# Redesigning a minibinder against the antirestriction protein ArdA

ArdA is a bacterial antirestriction protein that mimics DNA to inhibit type I restriction enzymes. The sequence used here may represent only one domain of it.

Target sequence: MTTLYAQPYDISAGGFYFKSKEEYSLKSKSLVNDYGQPVEEFEMQFIDGDSLDCALFAALDVHQGDIEGYFQAVEEWDDTDKIKVIIAVGEAGYRFNISKDSPDRFDVELYECVRMSDLAEQFVAEGLYGVIPETLRNYIDYEAIGRDLSMDYAQVTVDGTPYIYRCA

The site is built mainly from the target's β-strands, which present the rings of Tyr5 and Tyr17, the polar Thr3, Gln7 and Gln45, the nonpolar Pro8 and Ile47, and the acidic Glu43 and Asp48. Loops add the stretch from Ile11 to Gly15, along with Lys19 and Asp34, and a helix supplies Lys27.

The binder is a helical minibinder of 75 residues, which starts as: MSRELILKVLERHFKAIDEYAEEVGGGPSVSFFERTANFAVSRVIRLLKIEDKESLDLLEKKKDEKVEKYIEENN

Folding the sequences together gives this model.
Amino acid sequence: MTTLYAQPYDISAGGFYFKSKEEYSLKSKSLVNDYGQPVEEFEMQFIDGDSLDCALFAALDVHQGDIEGYFQAVEEWDDTDKIKVIIAVGEAGYRFNISKDSPDRFDVELYECVRMSDLAEQFVAEGLYGVIPETLRNYIDYEAIGRDLSMDYAQVTVDGTPYIYRCA
Amino acid sequence: MSRELILKVLERHFKAIDEYAEEVGGGPSVSFFERTANFAVSRVIRLLKIEDKESLDLLEKKKDEKVEKYIEENN
């Protein structure tokens, strides 16, 4: 359940909490200030929900025009898509139009690990460096491989979870 | 910035919390209510650009009273 707050810029009006685009539309259309004037402009604030959805809200810099797209993303995107958008937009600075774009527009390699040497171990185990004779496996310098990987990959923490990523 | 304006704006934000609390089945937890009341104070401070100690103390006092009332009503 995701709860947002619509804060009027007009100090003569109170804001409201909402949990859906329908509720936002209903409450925003009926809001008047102390002088009976319609209130049309709001700052959007994240109040409660999954911490990953909070991170997505922040990375997208959600404003009142984004409400429909944001709730659709919260409901329809899996965690991987949310994390990729958070990284591409929030860390790498790519632009994203929540009304037109999908997470698929970003080619983000994503690995849940802390150190580049951890990624190196994973790549070796997956065979990306070919078949390694059993007698040599204990001599692999994963730190050296990790240093080479650092030329293309970056570290980030999203919602308390460490990732290593590369944007294509 | 008059005390009356500060309290009027704060009461408006507290009313929004009360309306939200009525929409939540069983009412929100005390922890959630207190967090939301703290956010309401922060909103008023930012909107009115409050910097003076007396106004900040007033807001904190009213928030504490609001939370205490909620605790009494939900025990």

All structures here are computed, and every change in binding is a prediction rather than a measurement. Each variant is made from the best design so far and compared with it, and all replacements are in the binder.

1. The K8A variant's predicted affinity for the target is maintained. The replacement trims a long, positively charged side chain in the binder's first helix to a methyl group. Neither the starting design nor the variant can be placed on the target with confidence, so there are no trustworthy contacts to compare. Lys8 stays.

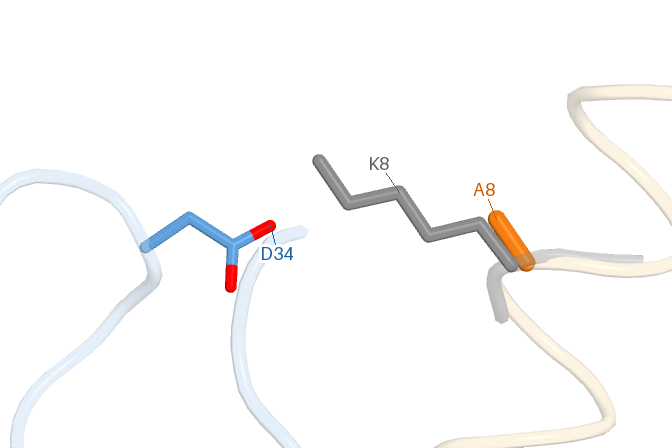
K8A near the target's Asp34, with the old side chain in gray, the new one in orange and the target's residues in blue. The close-ups each come from a single predicted structure, whose polar contacts are dashed; a bond that most other predictions lack is treated as absent in the text.

2. With L47I, the binder is predicted to hold the target about as firmly as before. Isoleucine keeps the size and hydrophobicity of this second-helix residue while moving the branch closer to the backbone. So conservative a change leaves the binding mode unresolved, and it is not carried forward.

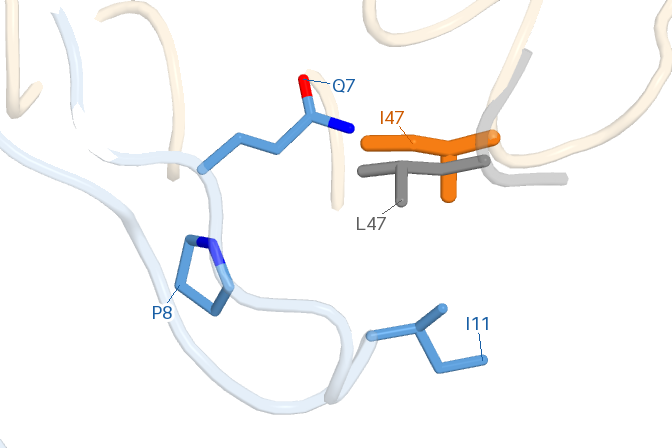
L47I with the target's Gln7, Pro8 and Ile11.

3. The H13V + A16W variant is expected to bind the target less avidly than the best design so far. The first helix loses a polar imidazole and, about one turn along, gains a bulky indole in place of a methyl. Lost hydrogen bonding or crowding could be responsible, but the placement is uncertain and the effects cannot be separated. Both replacements are dropped.

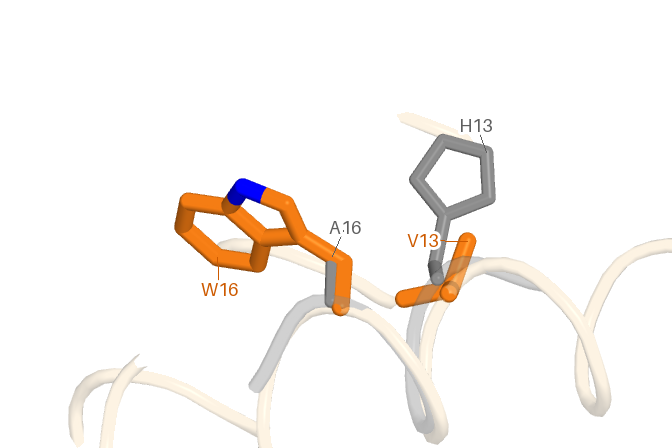
H13V + A16W, with the old binder laid onto the new pose and no target residue close enough to be drawn.

4. Set against the best design so far, the R12Q variant's computed binding is judged equivalent. Glutamine removes a positive charge from the first helix but remains polar and comfortable in a helix. With the binder still lacking a defined position, this says little about what arginine might do in a well-formed interface. Arg12 is retained.

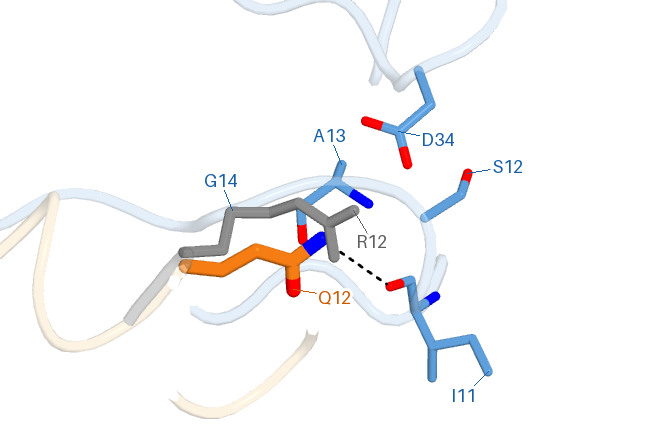
R12Q with the target's Ile11, Ser12, Ala13, Gly14 and Asp34.

5. Following L47R, the binder's predicted affinity decreases relative to the best design so far. Where isoleucine is tolerated, the second helix now carries a longer, positively charged side chain. Length or charge may be the difficulty, though neither model is reliable enough to show which. The starting design remains in place.

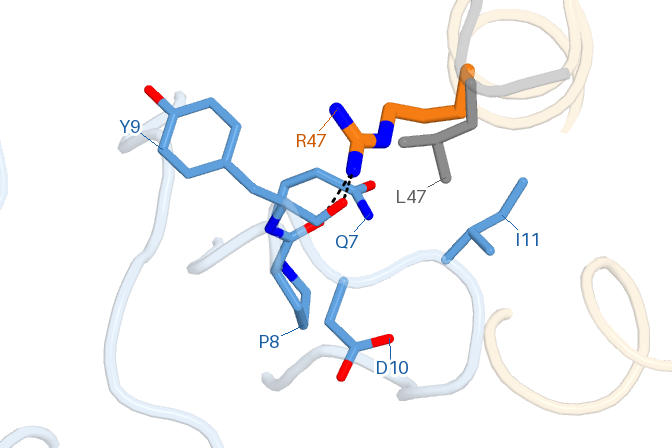
L47R with the target's Gln7, Pro8, Tyr9, Asp10 and Ile11.

6. The Y20D variant's modelled affinity for the target decreases. A large aromatic residue in the first helix gives way to a short carboxylate, which offers little packing surface and is a poor helix former. Either property could matter, and no dependable contacts are available to decide between them. The binder keeps Tyr20.

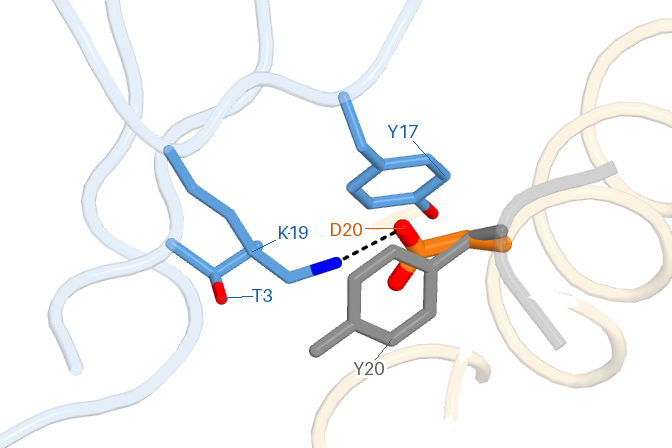
Y20D with the target's Thr3, Tyr17 and Lys19.

7. With R12Q + Y20A, the binder is predicted to hold the target less firmly. Its position again remains uncertain, but because R12Q alone is neutral, suspicion falls on Y20A. Alanine is uncharged and favors helices, so the simplest reading of this variant and Y20D together is that the tyrosine side chain itself is missed. Neither replacement is kept.

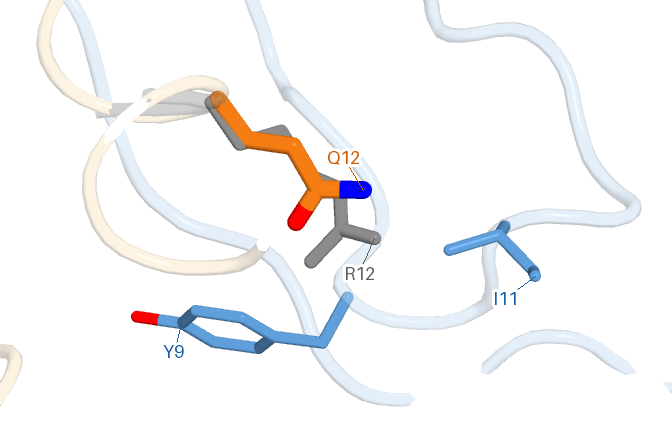
R12Q with the target's Tyr9 and Ile11, the old binder laid onto the new pose.

8. The R12I + H13T variant is expected to bind less avidly than the best design so far. Adjacent positions in the first helix both become β-branched, which may strain the helix as well as shorten the reach of its side chains. No credible binding mode supports that inference, and neither replacement can be blamed individually. The starting design still stands.

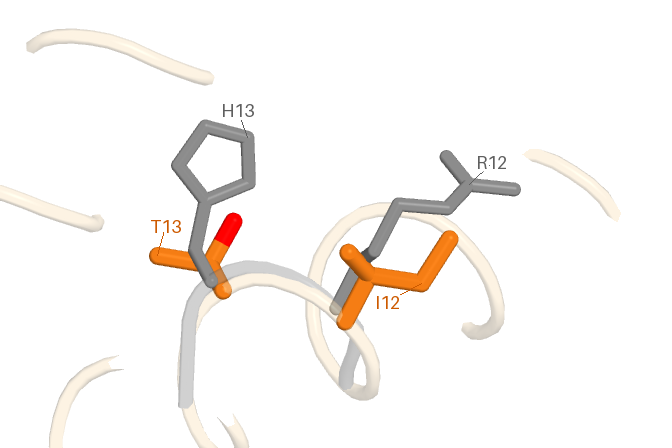
R12I + H13T, with the old binder laid onto the new pose and no target residue near enough to be shown.

9. Compared with the best design so far, the V9T + P28F variant's predicted binding is judged better. The binder now settles into a pose whose contacts can be read. Its Thr9, in the first helix, only grazes the target's Ile11, while its Phe28, in the loop leading to the second helix, makes no consistent contact with the target. These contacts do not explain the gain. Removing a proline might let the helices sit differently, but the credit belongs to the pair, and both replacements are carried forward.

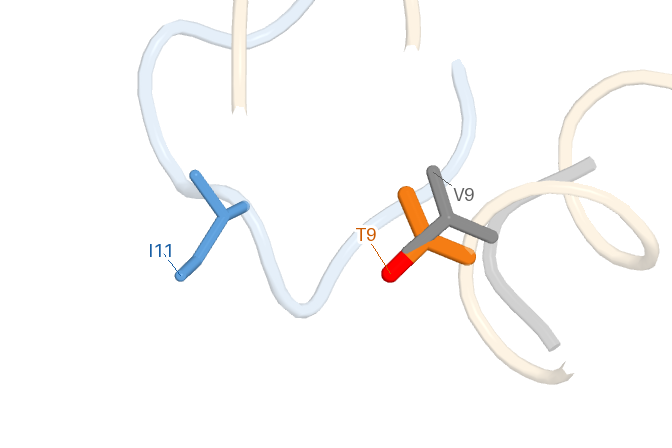
V9T with the target's Ile11.

10. Following Y20Q, predicted affinity decreases sharply against the best design so far. Before the replacement, the binder's Tyr20 hydrogen bonds to the target's Thr3 and lies against both Thr3 and Tyr17. With glutamine, the binder loses its defined position altogether. An amide can form hydrogen bonds, but it probably cannot reproduce the reach and broad, rigid face of a phenol against these strand residues. The replacement is discarded.

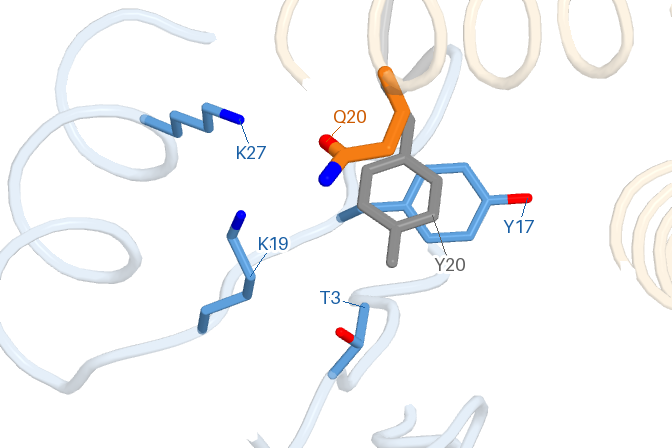
Y20Q with the target's Thr3, Tyr17, Lys19 and Lys27.

11. The Y20M variant's computed affinity for the target decreases. Methionine offers a flexible hydrophobic chain without tyrosine's ring or hydroxyl, and the pose that held the binder against the target's Thr3 and Tyr17 again becomes uncertain. The penalty is smaller than with glutamine, perhaps because nonpolar bulk is a partial substitute. Together with aspartate and alanine, these results suggest that the position needs tyrosine's combination of shape and polarity, so Tyr20 stays.

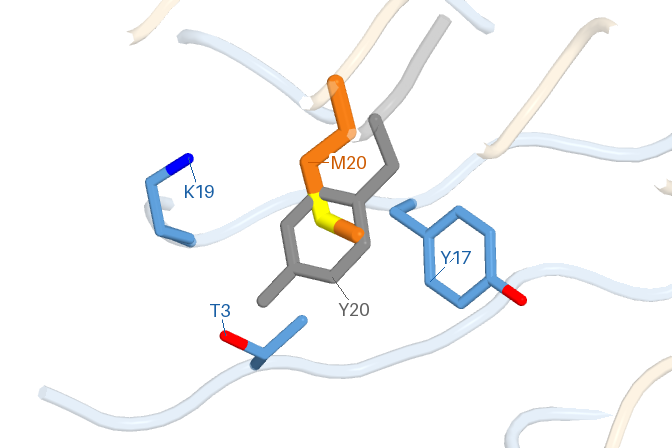
Y20M with the target's Thr3, Tyr17 and Lys19.

12. With L47D, the binder is modelled as holding the target about as firmly as before. The binder's Leu47 rests against the target's Ile11, whereas Asp47 hydrogen bonds to the target's Gln7. A hydrophobic contact seems to be exchanged for a polar one of similar worth. Leucine, isoleucine and aspartate are all shorter than arginine and lack its positive charge, which may be why they are tolerated, although isoleucine and arginine appear only in the starting design. Leu47 is retained.

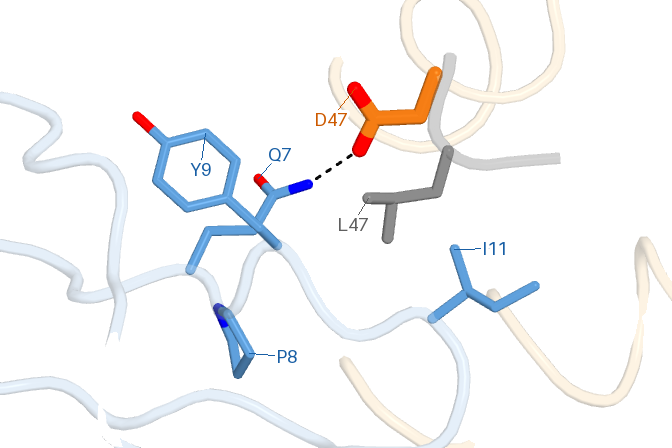
L47D with the target's Gln7, Pro8, Tyr9 and Ile11.

13. The H13Q variant is expected to bind the target more avidly than the best design so far. In the binder's first helix, His13 hydrogen bonds to the target's Tyr5, and Gln13 preserves that bond while also reaching the target's Gln7. A flexible amide, with both donor and acceptor groups, plausibly bridges these polar side chains better than an imidazole does. Valine and threonine, seen here only in unfavorable pairs, would lack that reach. Elsewhere, the binder's Thr36 comes to rest against the target's Tyr17. H13Q is carried forward.

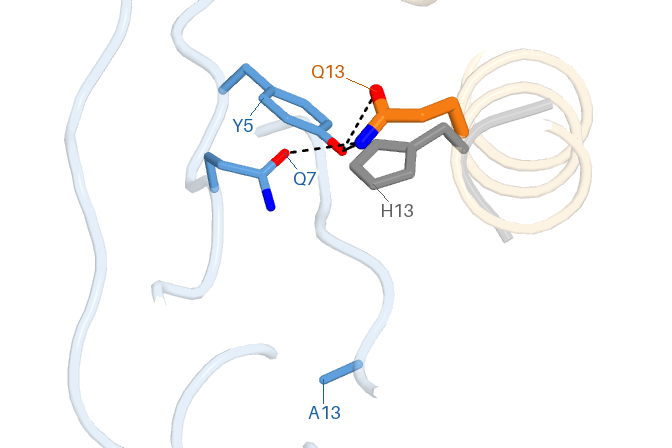
H13Q with the target's Tyr5, Gln7 and Ala13.

14. Set against the best design so far, the T36E variant's predicted binding is judged far better. Thr36, in the binder's second helix, simply leans on the target's Tyr17, while Glu36 maintains the packing and adds a hydrogen bond to the same residue. Glutamate probably suits this spot because its methylenes can lie along the ring while its carboxylate accepts a bond from the hydroxyl. The gain comes despite losses elsewhere: the binder's Ala16 leaves Tyr17, and its Arg35 gives up a salt bridge to the target's Asp48. T36E is kept.

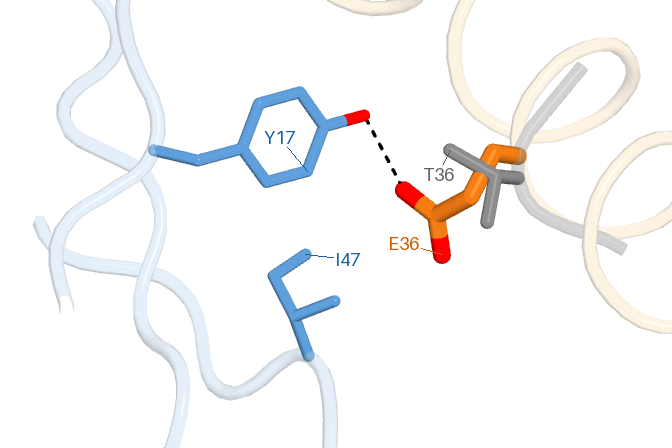
T36E with the target's Tyr17 and Ile47.

15. Following F32Y, the binder's predicted affinity is maintained relative to the best design so far. Phe32, in the second helix, sits against the target's Asp48, and tyrosine does the same while also hydrogen bonding to it. The binder's Arg35 regains its salt bridge with Asp48 but loses its hydrogen bond to the backbone of the target's Ile47, and the binder's Leu47 picks up contact with the target's Gln7. The lost bond and the cost of taking polar groups out of water may offset these additions. Phe32 stays.

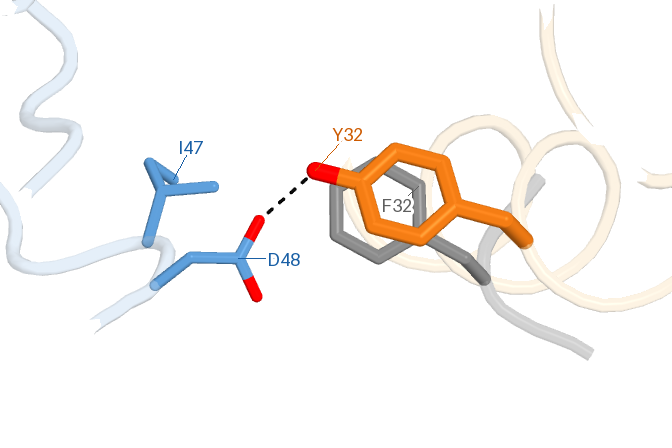
F32Y with the target's Ile47 and Asp48.

16. The R35Y variant's modelled affinity for the target is maintained. Arg35, in the binder's second helix, donates a hydrogen bond to the backbone of the target's Ile47, whereas Tyr35 finds no lasting partner on the target. That bond apparently contributes little, perhaps because ordering a long, flexible side chain costs about as much as the bond returns. The replacement is not adopted.

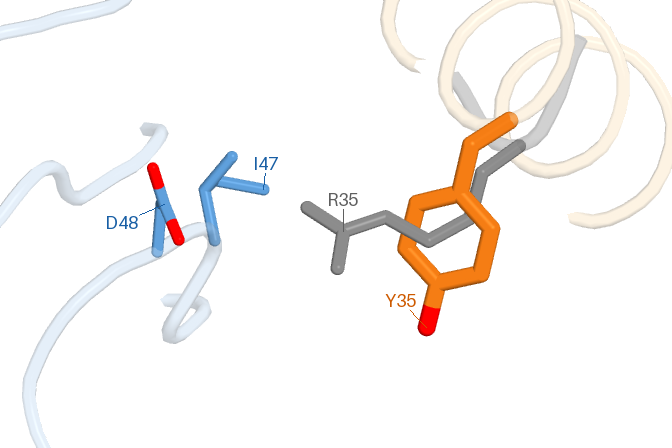
R35Y with the target's Ile47 and Asp48.

The best design overall carries V9T + H13Q + P28F + T36E. It is predicted to bind far better than the starting design, and its interface is modelled with confidence.

Final sequence: MSRELILKTLERQFKAIDEYAEEVGGGFSVSFFEREANFAVSRVIRLLKIEDKESLDLLEKKKDEKVEKYIEENN

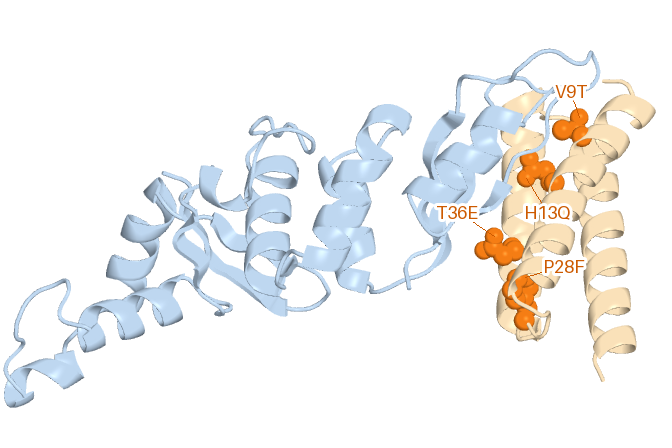
The whole final complex, with the target in pale blue, the binder in pale orange and the side chains that differ from the start as orange spheres.

The predictions favor a binder that engages the target's strand tyrosines with both packing and hydrogen bonds. The best-supported choices are tyrosine at binder position 20, against the target's Thr3 and Tyr17; glutamate at 36, bonded to and lying against Tyr17; and glutamine at 13, bridging Tyr5 and Gln7. The binder's Thr9 and Phe28 are favored as a pair, although direct contacts do not account for their benefit.

Around this center, the final model places the binder's Ala16 and Arg43 against the target's Tyr5, and its Ile17 against Tyr17, with Arg43 also hydrogen bonding to the target's Gln45. The binder's Arg12 follows the target's loop, bonding to the backbone of Ile11 and Ser12. Salt bridges join the binder's Arg12, Glu23 and Arg46 to the target's Asp34, Lys27 and Glu43, respectively. The individual worth of these contacts in the final interface is untested.

There is latitude in the binder's second helix, where position 32 accepts phenylalanine or tyrosine, 35 arginine or tyrosine, and 47 leucine or aspartate, so an added hydrogen bond does not necessarily improve predicted binding. Above all, the predictions argue against replacing the binder's Tyr20 with a small or nonaromatic residue. On the less certain evidence of the starting design, they also disfavor arginine at 47 and the pairs H13V + A16W and R12I + H13T, both of which put a short, β-branched side chain at position 13, where a longer polar one is preferred.